How can a small protein grip a surface where oily side chains lie among charged and polar ones? Covering hydrocarbon is favorable, but stripping water from a charge is costly unless a partner takes its place. The target here, a DUF4258 domain-containing protein from Campylobacterales, poses this problem across its strands, helices and loops.

Target sequence: MKYKLTGHAIDVMTSRGITIEWIERAVESPSFHTSISDFEEHFFKTIEEVSNWCLKVVVNPTSMKIVTAYFDRNMRKKGCKDEN

Starting minibinder, 94 residues: EEDEDEDEDDEDDEDDEDYEAIYAKVVKELAPLIAKVVAEVLKANGGKATKEVIYEALQRLKEEIDSNPRFSEYPDGVLQEIIDIKIHIILDID

Predicted complex (target, then binder):
């Protein structure tokens, strides 16, 4: 993975039970992703190990860091595309 | 000839608004406030981007958002994640 984990990202991964493997899947093979700005890009991945919940990974592509990650429980069918 | 593609506008599309569209709308409304609070807290702390600056900025933003009825239509969890993201983007702490 070309991005570095920040201390905050590690903290939320620990508290939210998100593994580095899921982060890597999301940034390397996302279900989809969007660029918010030069400093903020969102990657989304369906994680089958967690009932196909949509994992969101927030990246700063200028500093090449993982900012945070969390499961988006308010997902719409257009979010992670795991159902319609 | 018959085709089934009638209706280019069923008007159901606005119910299919995705999370990122909600994110973008909320960010536009919050961005000036977030930038202002982060700058004030950072200056008050000698310009050092520390975890204490993050914590204080989060606390101040929560108070500002809770007191503003224009944000009451969004779930608190959504607002909290947005301010968390933006603060960490702005401060860029390792």
């Amino acid at each position: 993975m070309k991005y570095k984990l920040t201390g905050h990202a590690i903290d939320v991964m620990t508290s939210r039970g998100i593994t580095i493997e899921w982060i890597e899947r999301a940034v390397e093979s996302p279900s989809f992703h969007t660029s918010i700005s030069d400093f903020e890009e969102h990657f989304f991945k369906t994680i089958e190990e967690v009932s196909n919940w949509c994992l969101k990974v927030v990246v700063n592509p200028t500093s090449m860091k993982i900012v945070t990650a969390y499961f988006d429980r308010n997902m719409r069918k257009k979010g992670c595309k795991d159902e319609n | 000839e018959e085709d089934e593609d009638e209706d280019e506008d069923d008007e159901d599309d606005e119910d299919d608004e995705d999370y990122e569209a909600i994110y973008a709308k909320v960010v536009k409304e919050l961005a000036p406030l977030i930038a202002k609070v982060v700058a004030e807290v950072l200056k008050a702390n000698g310009g050092k981007a520390t975890k204490e600056v993050i914590y204080e900025a989060l606390q101040r933003l929560k108070e500002e958002i809770d007191s503003n009825p224009r944000f009451s239509e969004y779930p608190d969890g959504v607002l909290q994640e947005i301010i968390d993201i933006k603060i960490h983007i702005i401060l860029d702490i390792d």

All structures and outcomes here are a computer model's view of the interface, not measurements. Mutations are always in the binder, and each mutant is built from and compared with the working design, the best so far.

Lys62, in helix 2, has no steady target contact, while His88, in helix 3, rests against target His8. What is the net effect of Lys62Arg/His88Leu on binding?

Prediction: A net gain, making this the working design. The binder shifts, Leu88 meets target His8 and Val67, and binder Glu81 trades a salt bridge to target Arg16 for one to Lys56. Arg62 stays unengaged, so nonpolar packing by leucine is the likelier cause, though it is not tested alone.

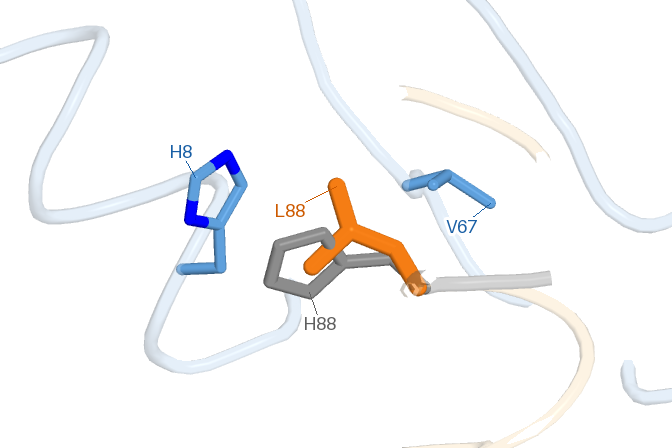
His88Leu, with the old side chain in gray, the new in orange, and target His8 and Val67 in blue. Dashes in these pictures mark polar contacts in a single prediction; the text goes by what most predictions agree on, which may be fewer bonds.

Glu17, in the acidic opening loop, has no steady partner. Tyr23, in helix 1, lies against target Ile36, Glu40 and His42, hydrogen-bonding to the glutamate. Does binding go down after Glu17Arg/Tyr23Val?

Prediction: Yes, steeply. Neither new residue engages the target, the binder moves, and its Glu20 loses hydrogen bonds to target Thr34 and His42. Valine probably lacks the reach to replace the ring and its hydroxyl.

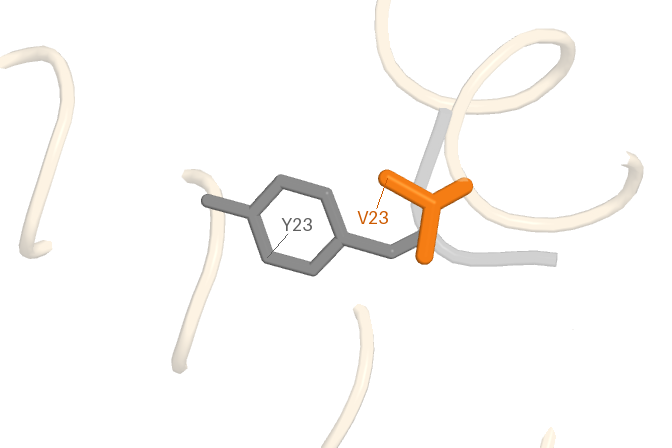
Tyr23Val, with the old binder laid onto the new pose.

Glu81, in helix 3, forms a salt bridge with target Lys56 and both touches and hydrogen-bonds to target Tyr70. Tyr23 covers target Ile36, Glu40 and His42. Briefly, what does Tyr23Val/Glu81Lys do to binding?

Prediction: Impairs it greatly. In a shifted pose, Val23 again finds no partner, and Lys81 keeps only the packing with target Tyr70. A positive charge near target Lys56 may compound the loss of the ring.

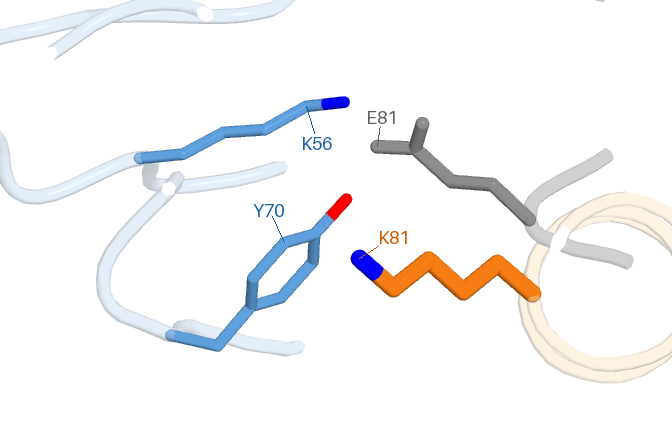
Glu81Lys with target Lys56 and Tyr70.

In helix 1, Tyr19 touches and hydrogen-bonds to target Asn74. Glu20 hydrogen-bonds to target Thr34 and His42, leans on Phe44 and pairs with Lys56, though near the like charge of target Asp72. Would you keep Tyr19Val/Glu20Phe or drop it?

Prediction: Drop it; binding suffers badly. Val19 still meets target Asn74, but the pose changes and Phe20 makes no lasting contact. A phenyl ring cannot reproduce glutamate's polar network, a plausible part of the loss.

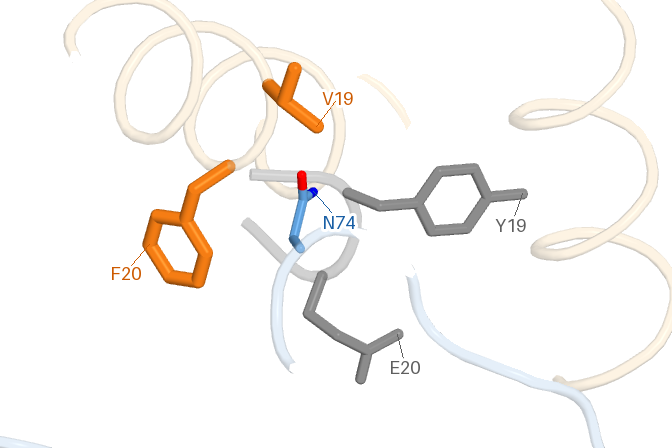
Tyr19Val/Glu20Phe with target Asn74, the old binder overlaid on the new pose.

In helix 3, Ile85 sits against target Glu40 and Val58, while Ile87 has no steady contact. Does Ile85Val/Ile87Val cost anything in binding?

Prediction: No real cost; binding holds, and the working design stays as it is. Val85 keeps the same partners, suggesting that a slightly smaller branched side chain suffices.

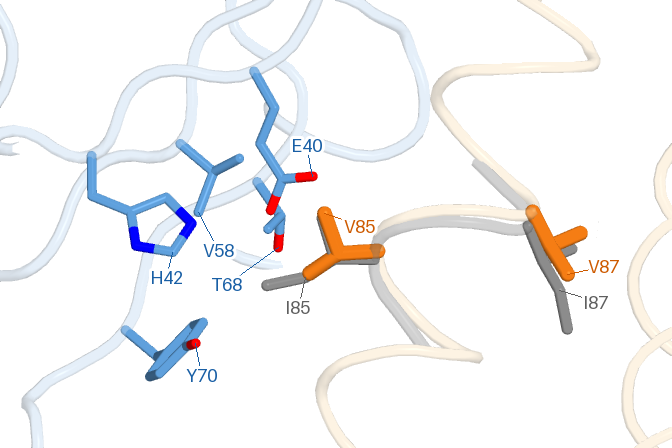
Ile85Val/Ile87Val with target Glu40, His42, Val58, Thr68 and Tyr70.

The binder's last residue, Asp94, forms salt bridges with target Lys4 and Lys65 and a backbone-to-backbone hydrogen bond with target Gly7. Glu17 is unengaged. Could Glu17Lys/Asp94Gln give a tighter hold?

Prediction: No, a looser one. The binder shifts, Lys17 only grazes target Lys78, and Gln94 lets go. Removing a negative side chain beside the target's lysines probably frees the tail.

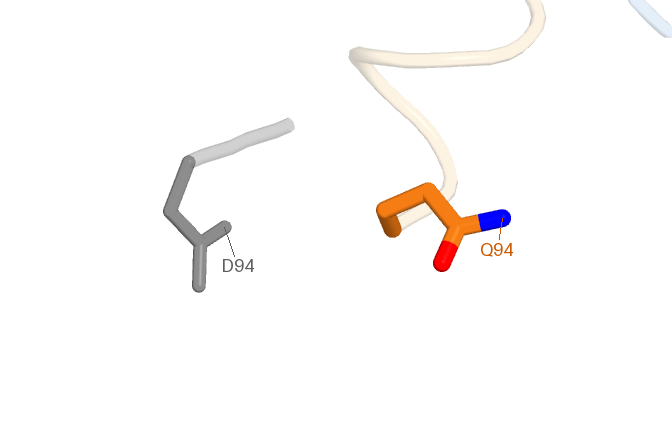
Asp94Gln, with the old binder superimposed on the new pose.

Glu20 engages target Thr34, His42, Phe44 and Lys56, and Asp94 engages target Lys4, Gly7 and Lys65. What is the net effect of Glu20Ala/Asp94Asn?

Prediction: A net loss in binding. In the altered pose, Ala20 merely brushes target Thr34 and Ile36, and Asn94 has no stable partner. Both sites lose their salt bridges, so either mutation could be responsible.

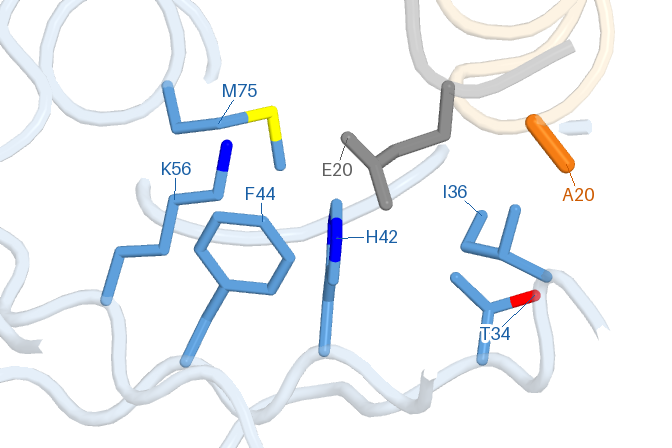
Glu20Ala with target Thr34, Ile36, His42, Phe44, Lys56 and Met75.

Tyr19 hydrogen-bonds to target Asn74, while Asp94 pairs with target Lys4 and Lys65. Does binding fall after Tyr19Leu/Asp94Glu?

Prediction: Yes, it falls. Leu19 touches target Asn74 without the hydrogen bond, the binder moves, and Glu94 disengages despite keeping the charge. Side-chain length may therefore matter at the tail too.

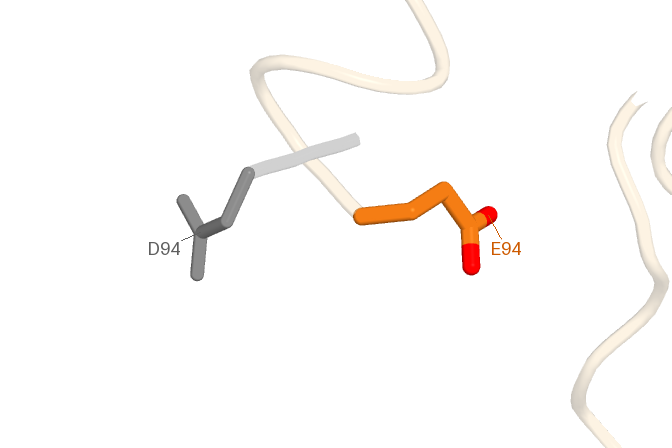
Asp94Glu, with the old binder laid onto the new pose.

Glu11, in the opening loop, has no steady contact; Glu81 engages target Lys56 and Tyr70. In short, what does Glu11Leu/Glu81Gln do to binding?

Prediction: Improves it, and both mutations join the working design. Leu11 stays unengaged. Gln81 replaces the salt bridge to target Lys56 with a hydrogen bond and still rests on target Tyr70, here without bonding to it. A neutral amide may be cheaper to bury than a carboxylate, but the contacts alone do not explain the gain.

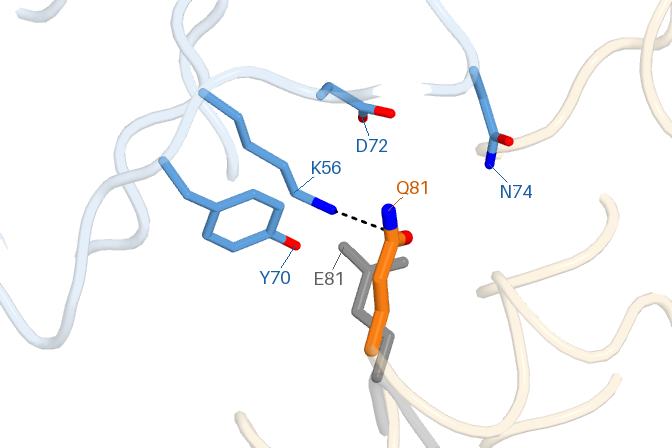
Glu81Gln with target Lys56, Tyr70, Asp72 and Asn74.

Tyr19 now simply rests against target Asn74, and Leu88 against target His8 and Val67. Would you keep or drop Tyr19His/Leu88Asp?

Prediction: Drop it; binding suffers severely. His19 adds a backbone hydrogen bond with target Asn74, but Asp88 retains only target Val67, and binder Asp94 loses its bond to target Gly7. Pressing a charge against valine is probably costly.

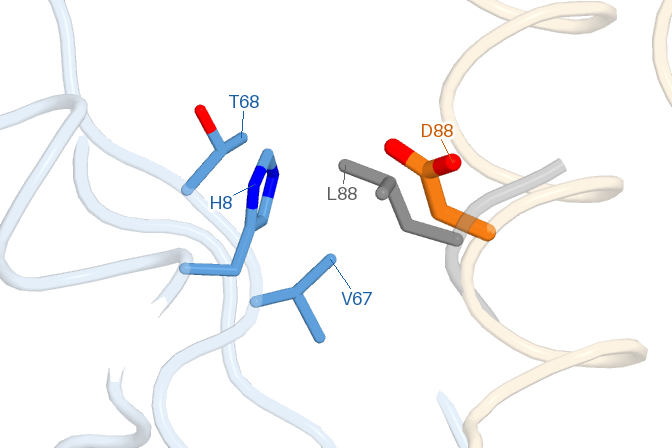
Leu88Asp with target His8, Val67 and Thr68.

Loop residue Asp16 has no steady partner, while Ile89, in helix 3, nestles against target Phe39 and Val67. Does Asp16Val/Ile89Arg cost any binding?

Prediction: Yes, a great deal. The binder cannot be placed reliably, so there are no new contacts to read. A long, charged arginine plausibly fits poorly on this nonpolar patch.

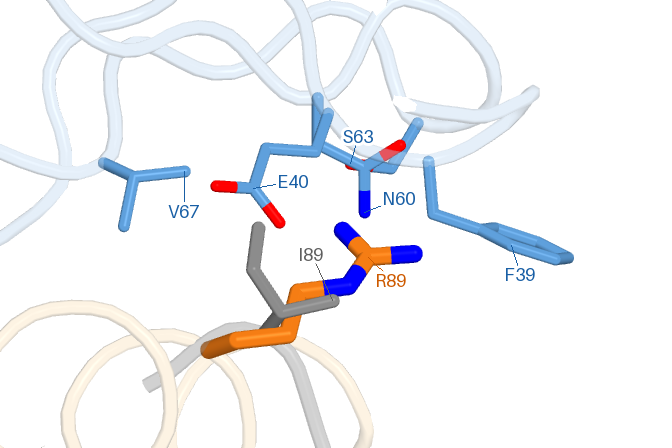
Ile89Arg laid onto the earlier design's pose, with target Phe39, Glu40, Asn60, Ser63 and Val67.

Asp18, in the opening loop, is unengaged; Asp94 now holds target Gly7 and Lys65. Could Asp18Ala/Asp94Met tighten the hold?

Prediction: No, it becomes much looser. The pose moves, Ala18 just skims target Asp82, and Met94 detaches. Methionine offers lysine no countercharge, which may explain the released tail.

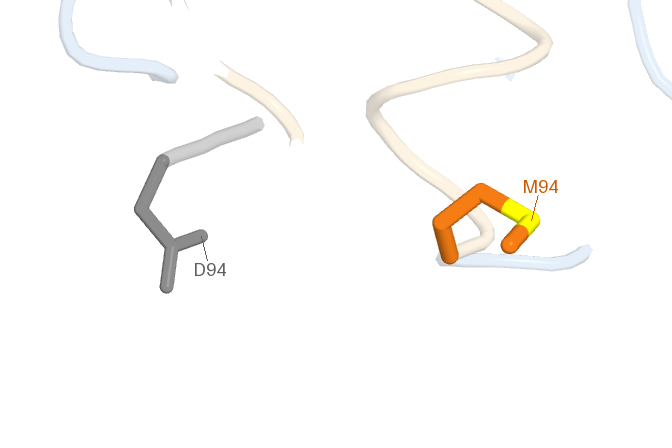
Asp94Met, with the old binder overlaid on the new pose.

Glu17 grazes target Lys78, and Leu88 lies against target His8 and Val67. What net effect does Glu17Tyr/Leu88Asp have?

Prediction: A large net loss in binding, with no trustworthy pose to inspect. Both mutants carrying Asp88 fare very poorly, which suggests, without isolating it, that an acid is unwelcome there.

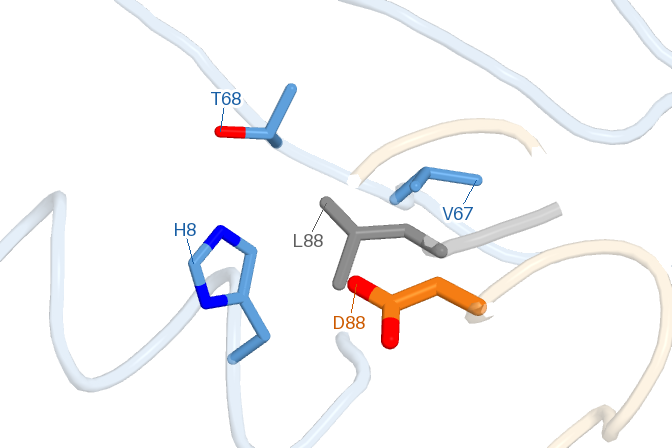
Leu88Asp shown with target His8, Val67 and Thr68.

In the tail, Ile93 brushes target Thr6 and Lys65, while Asp94 bonds to target Gly7 and Lys65. Does binding go down with Ile93Val/Asp94Asn?

Prediction: Yes, it goes down. Val93 keeps the same light contacts and Asn94 the backbone bond, but the salt bridge to target Lys65 becomes a hydrogen bond. With so little else changing, the missing charge is the likely cause.

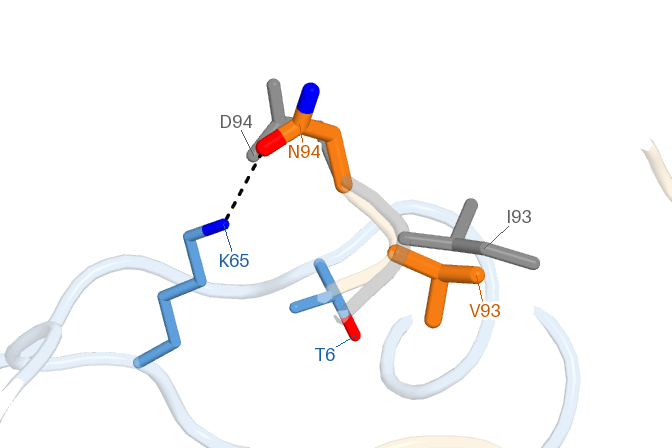
Ile93Val/Asp94Asn with target Thr6 and Lys65.

Asp16 lacks a steady partner, and Tyr19 leans on target Asn74. Briefly, how does Asp16Ile/Tyr19Phe affect binding?

Prediction: Impairs it. Phe19 still meets target Asn74, which Ile16 grazes, but binder Glu20 and Asp92 lose hydrogen bonds to target Thr34 and Lys65, respectively. Tyrosine's hydroxyl may help indirectly, though the local contacts give no clear reason.

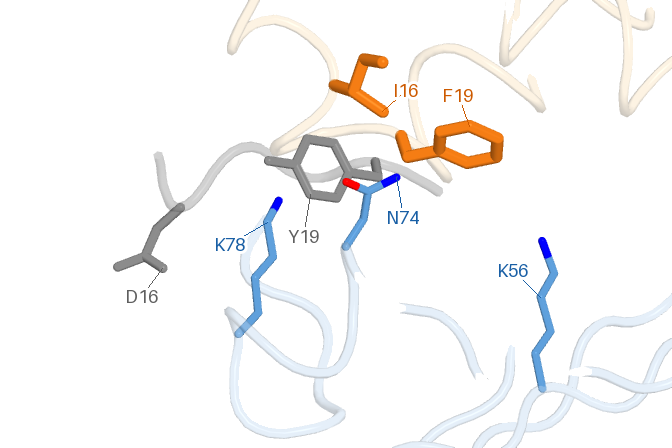
Asp16Ile/Tyr19Phe with target Lys56, Asn74 and Lys78.

Glu14, in the opening loop, skims target Lys77. Asp92, in the tail, makes a salt bridge and a backbone hydrogen bond with target Lys65. Would you keep Glu14Phe/Asp92Val or drop it?

Prediction: Drop it; binding suffers. Phe14 finds no partner, Val92 only brushes target His8, and binder Asp94 loses its bond to target Gly7. Asp92 probably helps hold the whole tail in position.

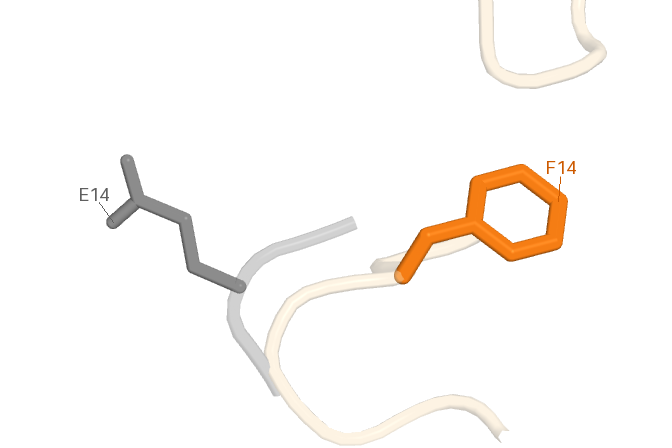
Glu14Phe, with the old binder superimposed on the new pose.

Tyr19 contacts target Asn74, and Ile89 contacts target Phe39 and Val67. Does Tyr19Lys/Ile89Val cost anything?

Prediction: Yes, much binding is lost. Both new residues keep those partners, so the contacts leave the drop unexplained. Valine may fill the patch less fully, or lysine may be unwelcome near the target's own lysines.

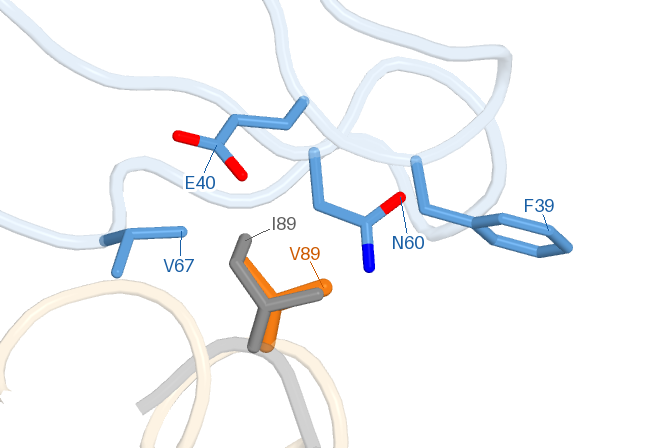
Ile89Val with target Phe39, Glu40, Asn60 and Val67.

Glu8, in the opening loop, has no steady contact, and Ile93 lightly touches target Thr6 and Lys65. Could Glu8Ala/Ile93Leu give a tighter hold?

Prediction: Yes, a tighter hold, and this becomes the working design. Ala8 remains unengaged and Leu93 brushes the same residues, so the contacts reveal no reason for the gain.

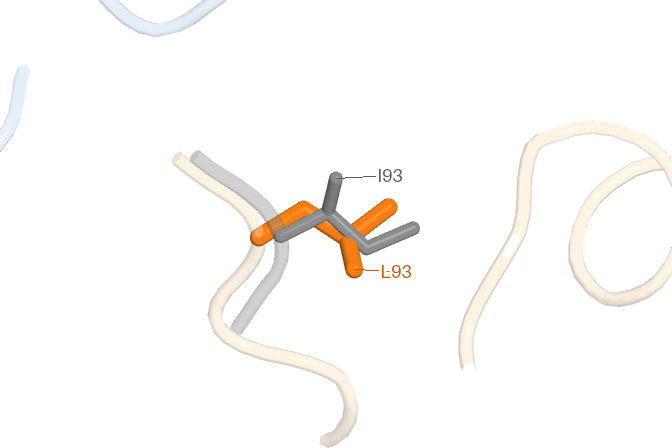
Ile93Leu in close-up.

Loop residue Asp13 is unengaged, while Tyr19 now both rests on target Asn74 and shares a backbone hydrogen bond with it. What is the net effect of Asp13Gly/Tyr19Ser?

Prediction: A net loss in binding. Gly13 has no stable partner, Ser19 scarcely reaches target Asn74, and binder Gln81 loses a hydrogen bond it makes to target Tyr70 in the working design. Serine is probably too small to supply the ring's packing.

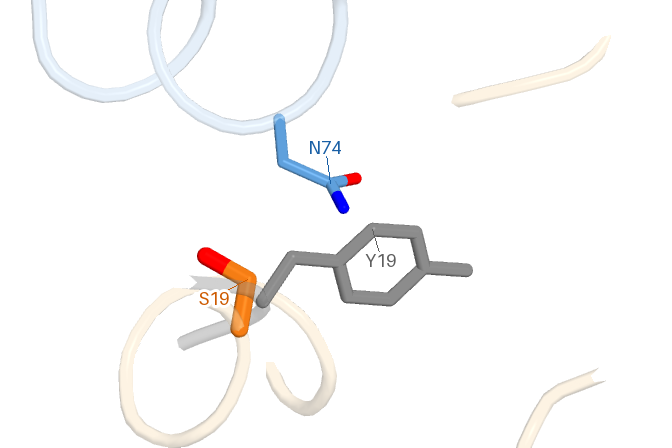
Tyr19Ser with target Asn74.

The best design overall carries Glu8Ala/Glu11Leu/Lys62Arg/Glu81Gln/His88Leu/Ile93Leu. It is predicted to bind far better than the start, with a confidently modelled interface.

Final sequence: EEDEDEDADDLDDEDDEDYEAIYAKVVKELAPLIAKVVAEVLKANGGKATKEVIYEALQRLREEIDSNPRFSEYPDGVLQQIIDIKILIILDLD

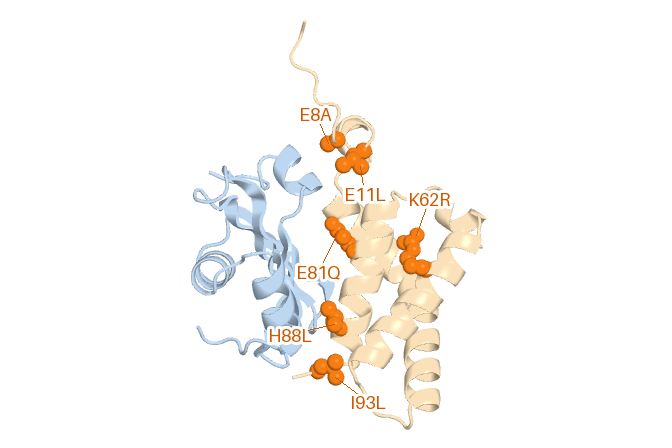
The final complex, with the target pale blue, the binder pale orange, and side chains that differ from the start as orange spheres.

Because the mutations come in pairs, the lessons for single positions are inferences. In helix 3, the predictions favor nonpolar side chains: isoleucine or valine at 85 against target Val58, Leu88 against target His8 and Val67, and Ile89 against target Phe39 and Val67. Neutral Gln81 suits target Lys56 and Tyr70. In helix 1, they favor Tyr19 beside target Asn74, Glu20 among target Thr34, His42 and Lys56, and Tyr23 across target Ile36, Glu40 and His42. In the tail, they favor short acids, Asp92 and Asp94, around target Lys65.

The changes to avoid, by these predictions, are charges at binder positions 88 and 89, lysine at 81, and replacement of Tyr19, Glu20, Tyr23 or either tail aspartate. Even shortening Ile89 or lengthening Asp94 by a single carbon deserves caution.